The site on this target, a SPOR domain-containing protein from Methyloceanibacter, poses a problem of mixed chemistry. It is a largely helical surface where alanine, leucine and phenylalanine lie among aspartates and glutamines, so a binder must cover nonpolar patches without stranding the polar groups beside them.

The binder is a nanobody, and both chains are numbered sequentially, without an antibody scheme. Every structure and outcome here is a computed prediction, untested by experiment. Each trial mutates the best design so far, called the parent.

Target sequence: MMAQPNMMPVPSIQQPGAAPQQMAAATPAAAPPAAASSYVVQLGSTKSQTDALANFADAQQKYPSLLGSYQPLVRKTDLGPKGTWYRLQVGPLADKDAAYRLCGQLKAKGHGDCLVMAQ

Starting nanobody: QVQLQESGGGLVQAGGSLRLSCAASAALSGFSAWGWYRQAPGKERAAAAAATSRGYTVAADSVKGRFTISRDNAKNTVYLQMNSLKPEDTAVYYCAAYVFGRRRPDYWGQGTQVTVSS

Folding the sequences together gives this model.
């Protein structure tokens, strides 16, 4: 009798990545491109996570009606020879127009380093 | 004119824990953020963990889940709880503080040595 394996025989991962396989409805009519499901508003970038958080606290104090309900997101970006950078963002926002409105309001109050990004 | 003084460093075996303290000489109401930096032998000083005055935190990937930053406003003190320590955590640890409106730390402590033996 072979030794009983100590692991479950399940090929784990049975959280199937199911969505792509269900597109097997094979009719080749051209589907429109999928829209982005959420957006972030980027407030700036820094060389360290700590700088990003301090910059967020400062922005929240300057623009409490616009940023007071948001939490910071700090996303690492490796730029190779230029080093590692950290993007300071808020979101996610489901509505593209809401993201652009927030960014426009920040720019109007003097925060010119504002970008809307899909994710 | 704010002074920051670290304490709580020392020698600890791998897997152990330490809590660092950073006492400020004045009320912290003017600071927007506090950070812990560390410098291992022969390396650049790097950010380890930080918190804002409203309680948001970040941590470097190498310490995430093991290090927790906290504070006691009544004592003007910031803490770094370091758990599951590894030899790679051996470094001089520095406390730093930001004033609102500034992009870089305005105040630094003198540093406290943490040595993790295998």
């Amino acid at each position: 009798m072979m030794a009983q394996p100590n692991m479950m025989p399940v090929p784990s991962i049975q959280q199937p990545g199911a969505a792509p396989q269900q597109m097997a409805a094979a009719t080749p009519a051209a589907a429109p491109p999928a829209a982005a499901s959420s957006y972030v508003v980027q407030l700036g970038s820094t060389k360290s996570q700590t700088d990003a958080l301090a910059n967020f606290a400062d922005a929240q104090q300057k623009y409490p009606s616009l940023l007071g309900s948001y939490q910071p997101l700090v996303r690492k970006t490796d730029l190779g020879p230029k080093g590692t950078w950290y993007r300071l963002q808020v979101g996610p926002l489901a509505d593209k127009d809401a993201a652009y409105r927030l960014c426009g309001q920040l720019k109007a109050k003097g925060h010119g380093d504002c970008l809307v990004m899909a994710q | 004119q704010v002074q920051l003084q670290e304490s709580g460093g020392g020698l600890v075996q791998a897997g152990g824990s330490l809590r660092l303290s950073c006492a400020a000489s004045a009320a912290l109401s003017g600071f927007s953020a506090w950070g812990w930096y560390r410098q291992a032998p022969g390396k650049e000083r790097a950010a380890a963990a930080a918190a804002t005055s409203r309680g948001y935190t970040v941590a470097a990937d190498s310490v995430k889940g093991r290090f927790t930053i906290s504070r006691d406003n009544a004592k003007n003190t910031v803490y770094l709880q370091m758990n599951s320590l590894k030899p790679e955590d051996t470094a001089v640890y520095y406390c730093a503080a930001y004033v609102f409106g500034r992009r870089r730390p305005d105040y630094w402590g003198q540093g406290t040595q943490v040595t993790v033996s295998s």

Q: What does Arg54Ala do in the binder's CDR2?

A: It is expected to hurt. Arginine lies against the target's Gln60 and hydrogen bonds to it, whereas alanine makes no lasting contact, probably because it cannot reach.

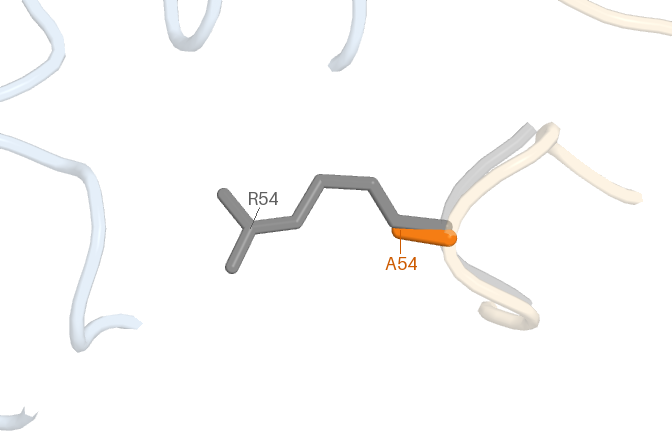
Arg54Ala, with the parent overlaid on the new pose and no target residue near enough to draw; close-ups show old side chains in gray, new ones in orange and target residues in blue. Only one of the repeated predictions is pictured each time, with dashes for its possible hydrogen bonds; a bond that most other predictions lack is treated as absent in the text.

Q: How does Ser32Val in CDR1 fare with Tyr98Trp in CDR3?

A: The modelled interaction gets much weaker. Valine meets the target's Ala57, which serine only grazes. Tryptophan keeps tyrosine's contacts with target Thr50 and Ala54 but loses the packing and hydrogen bonds at Asp51. That loss may matter, although the binder's Tyr37 gains a bond to Asp51, and neither mutation is tested alone.

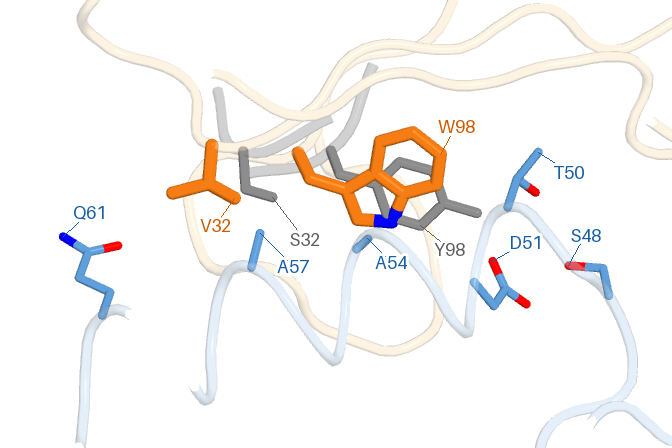
Ser32Val and Tyr98Trp near target Thr50, Asp51, Ala54 and Ala57.

Q: What about Arg54Gln with Val58Glu, both in CDR2?

A: The pair is predicted to be strongly deleterious. Glutamine preserves the hydrogen bond to target Gln60. Glutamate keeps valine's contacts with target Gln49 and Leu53 but loses Val74, and a charge plausibly suits this partly nonpolar patch poorly.

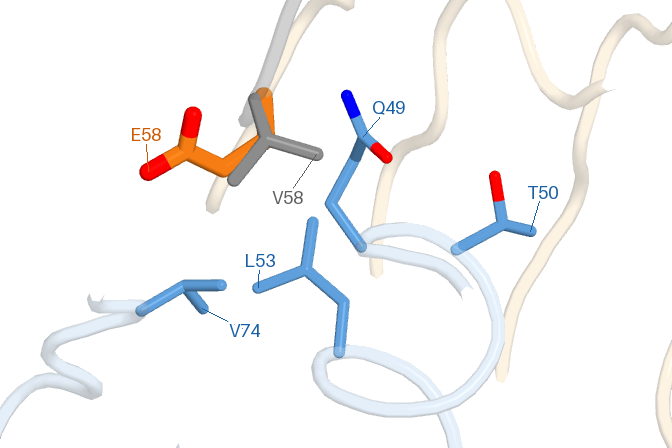
Val58Glu beside target Gln49, Leu53 and Val74.

Q: What happens with Phe100Leu in CDR3?

A: This variant is expected to be a much weaker binder. Phenylalanine spans the target's Ala57 and Gln61, while leucine holds only Gln61. A broad, flat ring may cover this helix better.

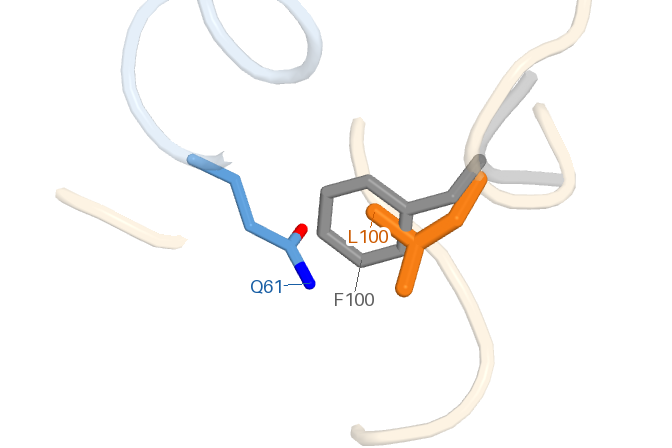
Phe100Leu beside target Gln61, with the parent overlaid on the new pose.

Q: What comes of Trp34Glu in CDR1 with Tyr56Phe in CDR2?

A: Together they are predicted to stabilize the complex, and this becomes the parent. Position 34 has no steady target contact before or after. The binder's new Phe56 still rests on the target's Phe56, Gln71 and Pro72, but lacks tyrosine's hydrogen bond to the target's Tyr70 backbone. The binder's Ala59 also loses its backbone bond to target Gln49. The contacts do not explain the gain.

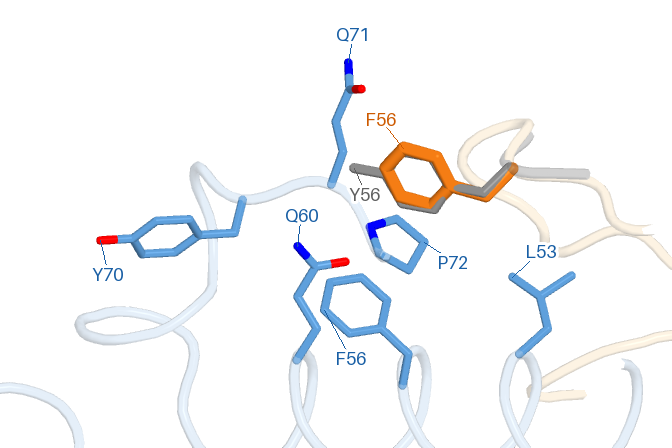
Tyr56Phe among target Phe56, Tyr70, Gln71 and Pro72.

Q: How does the new parent respond to Ala51Pro in CDR2?

A: It is expected to hurt badly. Alanine only brushes the target's Leu53, and with proline no reliable pose emerges. Proline's rigid ring and missing backbone NH may distort CDR2.

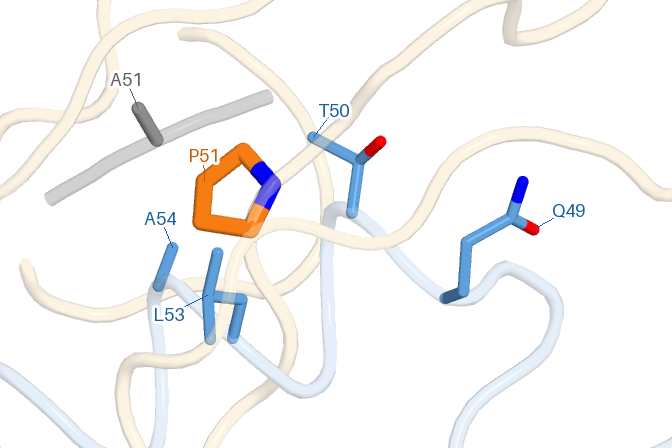
Ala51Pro, overlaid on the parent's pose, near target Leu53.

Q: And Ala51Leu combined with Tyr98Phe?

A: The modelled interaction weakens sharply. Leucine, like alanine, scarcely reaches target Leu53. Phenylalanine keeps target Thr50 and Ala54 but has no donor for Asp51 and loses contact with it. The binder's Arg104 also loses a salt bridge to Asp51, and its Arg54 the bond to Gln60. These polar losses are a plausible cause.

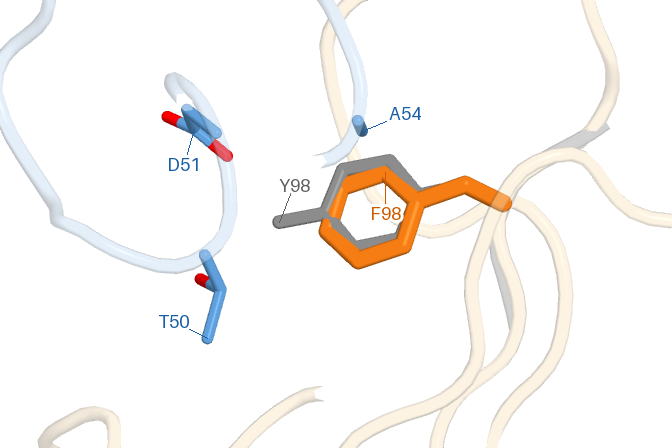
Tyr98Phe near target Thr50, Asp51 and Ala54, with the parent overlaid on the new pose.

Q: What follows from Ala51Tyr with Arg102Phe in CDR3?

A: They are predicted to destabilize the complex greatly. The original residues only skim the target's Leu53 and Asn55, respectively, and the variant's placement is too uncertain to show why it suffers.

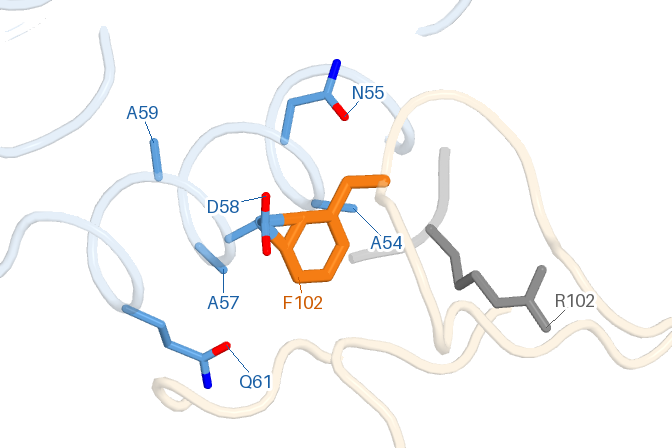
Arg102Phe near target Asn55 and Asp58.

Q: What does Phe100Leu do in this parent?

A: It is again predicted to be deleterious, though less severely. Here the ring covers target Ala57, Asp58 and Gln61, and leucine retains only Gln61.

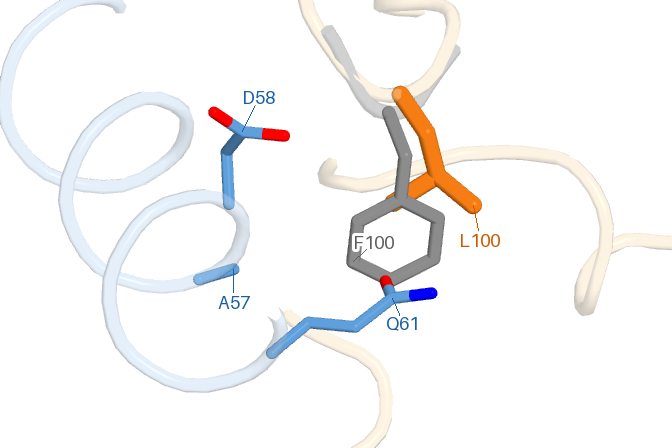
Phe100Leu beside target Ala57, Asp58 and Gln61.

Q: How does Tyr98Trp fare alongside Arg102Leu?

A: A much weaker binder is expected. The parent's tyrosine bonds to target Asp51 and its arginine grazes Asn55, but the variant has no dependable pose to compare. Both trials removing Arg102 end this way, hinting that its charge matters near the target's aspartates, though neither isolates it.

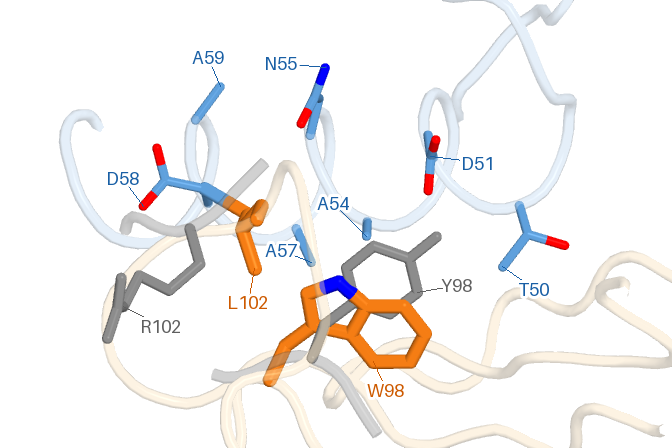
Tyr98Trp and Arg102Leu near target Thr50, Asp51, Ala54 and Asn55.

Q: What is the effect of Val58Ile?

A: The modelled interaction gets stronger, and the mutation is carried forward. Isoleucine keeps valine's contacts with target Gln49, Leu53 and Val74 and adds Thr50, so its extra carbon seems to fill the patch better. In the binder's framework, Tyr37 trades packing on Thr50 for hydrogen bonds to Thr50 and Asp51, and Ala47 settles against Thr50. The binder's Phe100 gives up target Ala57, so that contact appears dispensable.

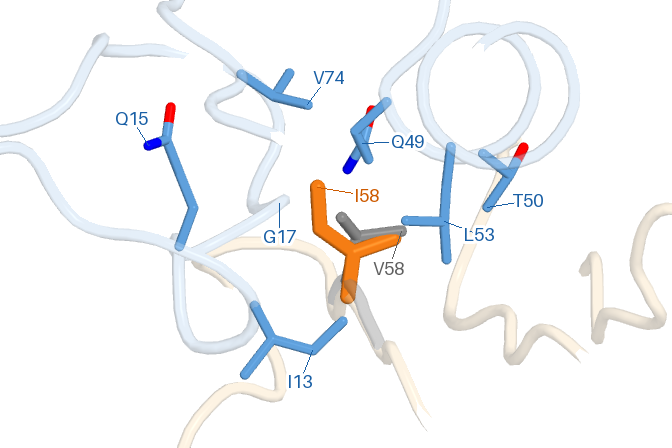
Val58Ile among target Gln49, Thr50, Leu53 and Val74, with the parent overlaid on the new pose.

Q: What about Thr52Phe in CDR2 with Phe100Met?

A: The combination is expected to hurt greatly. In the parent, threonine fits against target Leu53 and Ala57, and phenylalanine against Asp58 and Gln61. The variant cannot be placed with confidence, so crowding at 52 and the missing ring at 100 remain guesses.

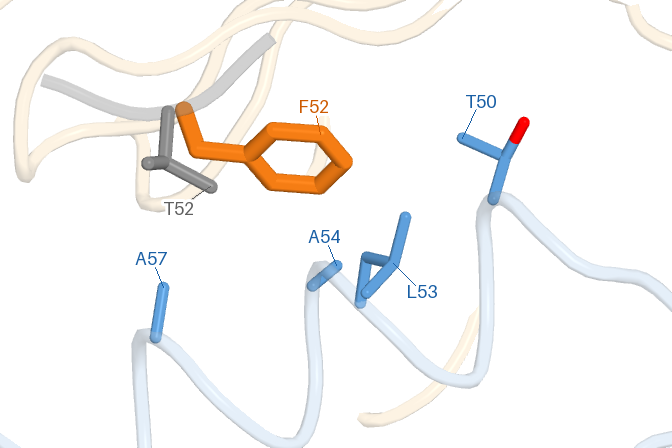
Thr52Phe near target Leu53 and Ala57.

Q: What do Ser32Thr and Tyr98Pro do together?

A: They are predicted to be highly deleterious. Threonine, like serine, only skims the target. Proline loses tyrosine's packing on target Thr50, Asp51 and Ala54 along with its hydrogen bonds. The pose shifts and the binder's Tyr37 loses its bonds too, suggesting that position 98 anchors this region.

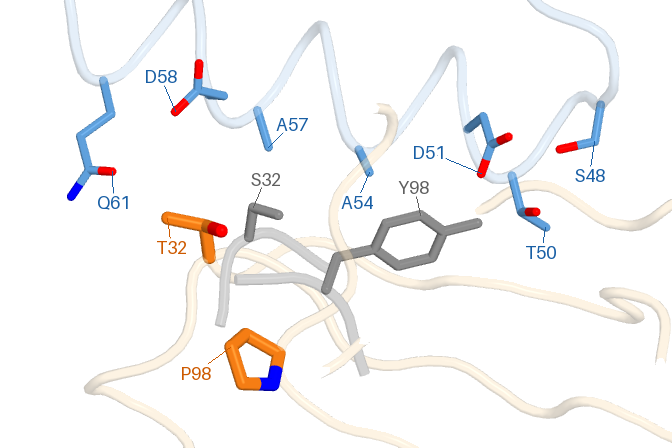
Ser32Thr and Tyr98Pro near target Thr50, Asp51, Ala54 and Ala57.

Q: How do Thr57Tyr in CDR2 and Pro105Arg in CDR3 fare?

A: The modelled interaction gets far weaker. Both original residues are marginal to the interface. Tyrosine reaches the target's Met7, outside the main site, while arginine loses proline's faint touch on target Asp51. The binder shifts, its Tyr37 losing the bond to Asp51 and its Arg54 the packing on Gln60, which may outweigh the new contacts.

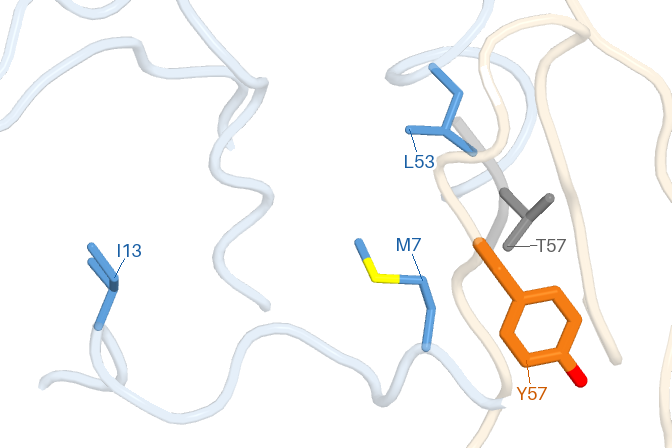
Thr57Tyr near target Met7, Ile13 and Leu53.

Q: What happens when Tyr98Trp comes with Asp106Ala in CDR3?

A: This pair is expected to help, and it becomes the parent. Tryptophan covers target Thr50, Asp51 and Ala54 and keeps a hydrogen bond to Asp51, though tyrosine's bonds to Thr50 and the Asp51 backbone go. The binder's Tyr37 gains packing on Thr50 and a bond to target Ser48. Position 106 has no steady contact either way, but removing its charge may ease the approach to an acidic surface. Given tryptophan's earlier results, its value probably depends on the surrounding residues.

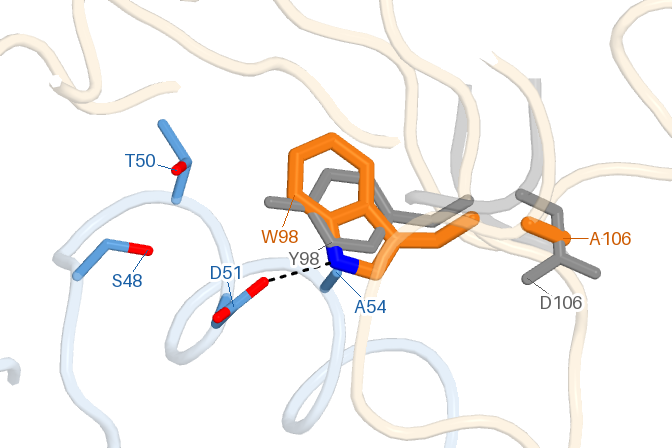
Tyr98Trp and Asp106Ala, with target Ser48, Thr50, Asp51 and Ala54.

Q: What results from Arg54Gly with Phe100Leu?

A: They are predicted to destabilize the complex. Glycine forfeits arginine's hydrogen bonds to target Gln60 and the Gly68 backbone. Leucine this time keeps the ring's partners, target Asp58 and Gln61, so the contacts point toward position 54, though leucine alone was also unfavorable in earlier parents.

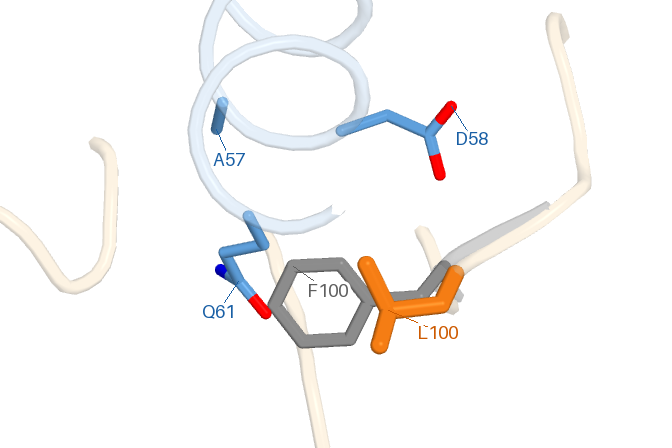
Phe100Leu alongside target Ala57, Asp58 and Gln61.

Q: And Ser32Thr with Phe56Leu?

A: The pair is predicted to be roughly neutral, and the parent stays. Position 32 remains peripheral. Leucine keeps the target's Phe56 and Pro72 and exchanges Gln71 for Leu53, suggesting that nonpolar bulk matters more here than aromaticity.

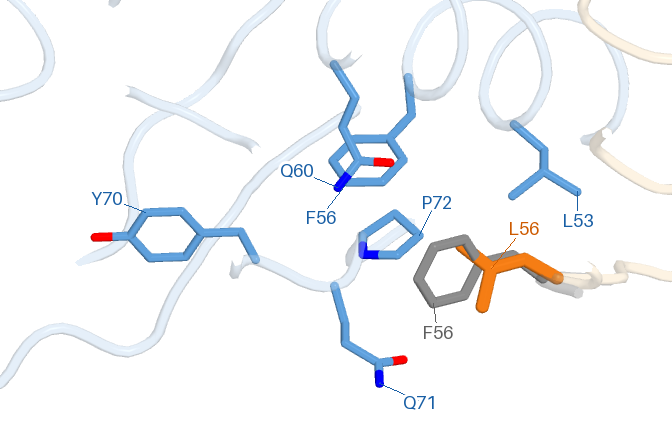
The binder's Phe56Leu among target Leu53, Phe56, Gln71 and Pro72.

The best design overall carries Trp34Glu, Tyr56Phe, Val58Ile, Tyr98Trp and Asp106Ala. It is expected to be a much stronger binder than the start, and its interface is modelled with confidence.

Final nanobody: QVQLQESGGGLVQAGGSLRLSCAASAALSGFSAEGWYRQAPGKERAAAAAATSRGFTIAADSVKGRFTISRDNAKNTVYLQMNSLKPEDTAVYYCAAWVFGRRRPAYWGQGTQVTVSS

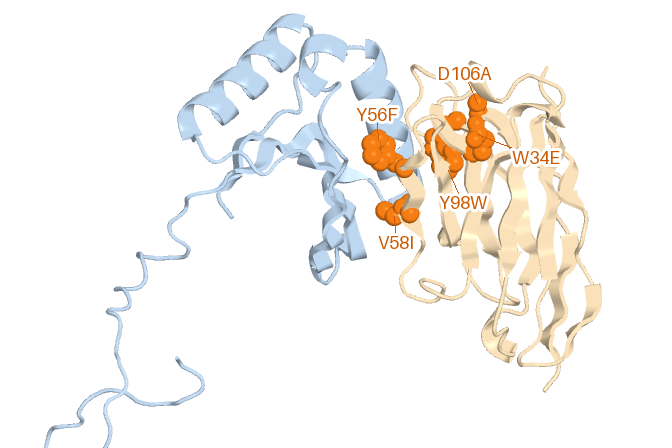
The final complex, with the target pale blue, the binder pale orange and side chains that differ from the start as orange spheres.

The predictions favor nonpolar side chains at binder positions 56 and 58: phenylalanine or leucine against the target's Phe56 and Pro72, and isoleucine against its Leu53 and Val74. At 98 they favor an aromatic hydrogen-bond donor facing target Asp51, either tyrosine or, in the final design's setting, tryptophan. They also favor the binder's Arg54 reaching target Gln60 and its Phe100 covering target Asp58 and Gln61. Support comes from the binder's Tyr37 and Thr52, its Gly101 backbone bond to target Asp58, and its Asp61 salt bridge to target Lys76, most of which are never mutated.

The predictions disfavor proline at binder position 51, a very short side chain at 54 and leucine at 100. More tentatively, since these changes come only in pairs, they argue against bulk at 51, 52 or 57, charge at 58, losing the donor at 98, and replacing Arg102 or Pro105.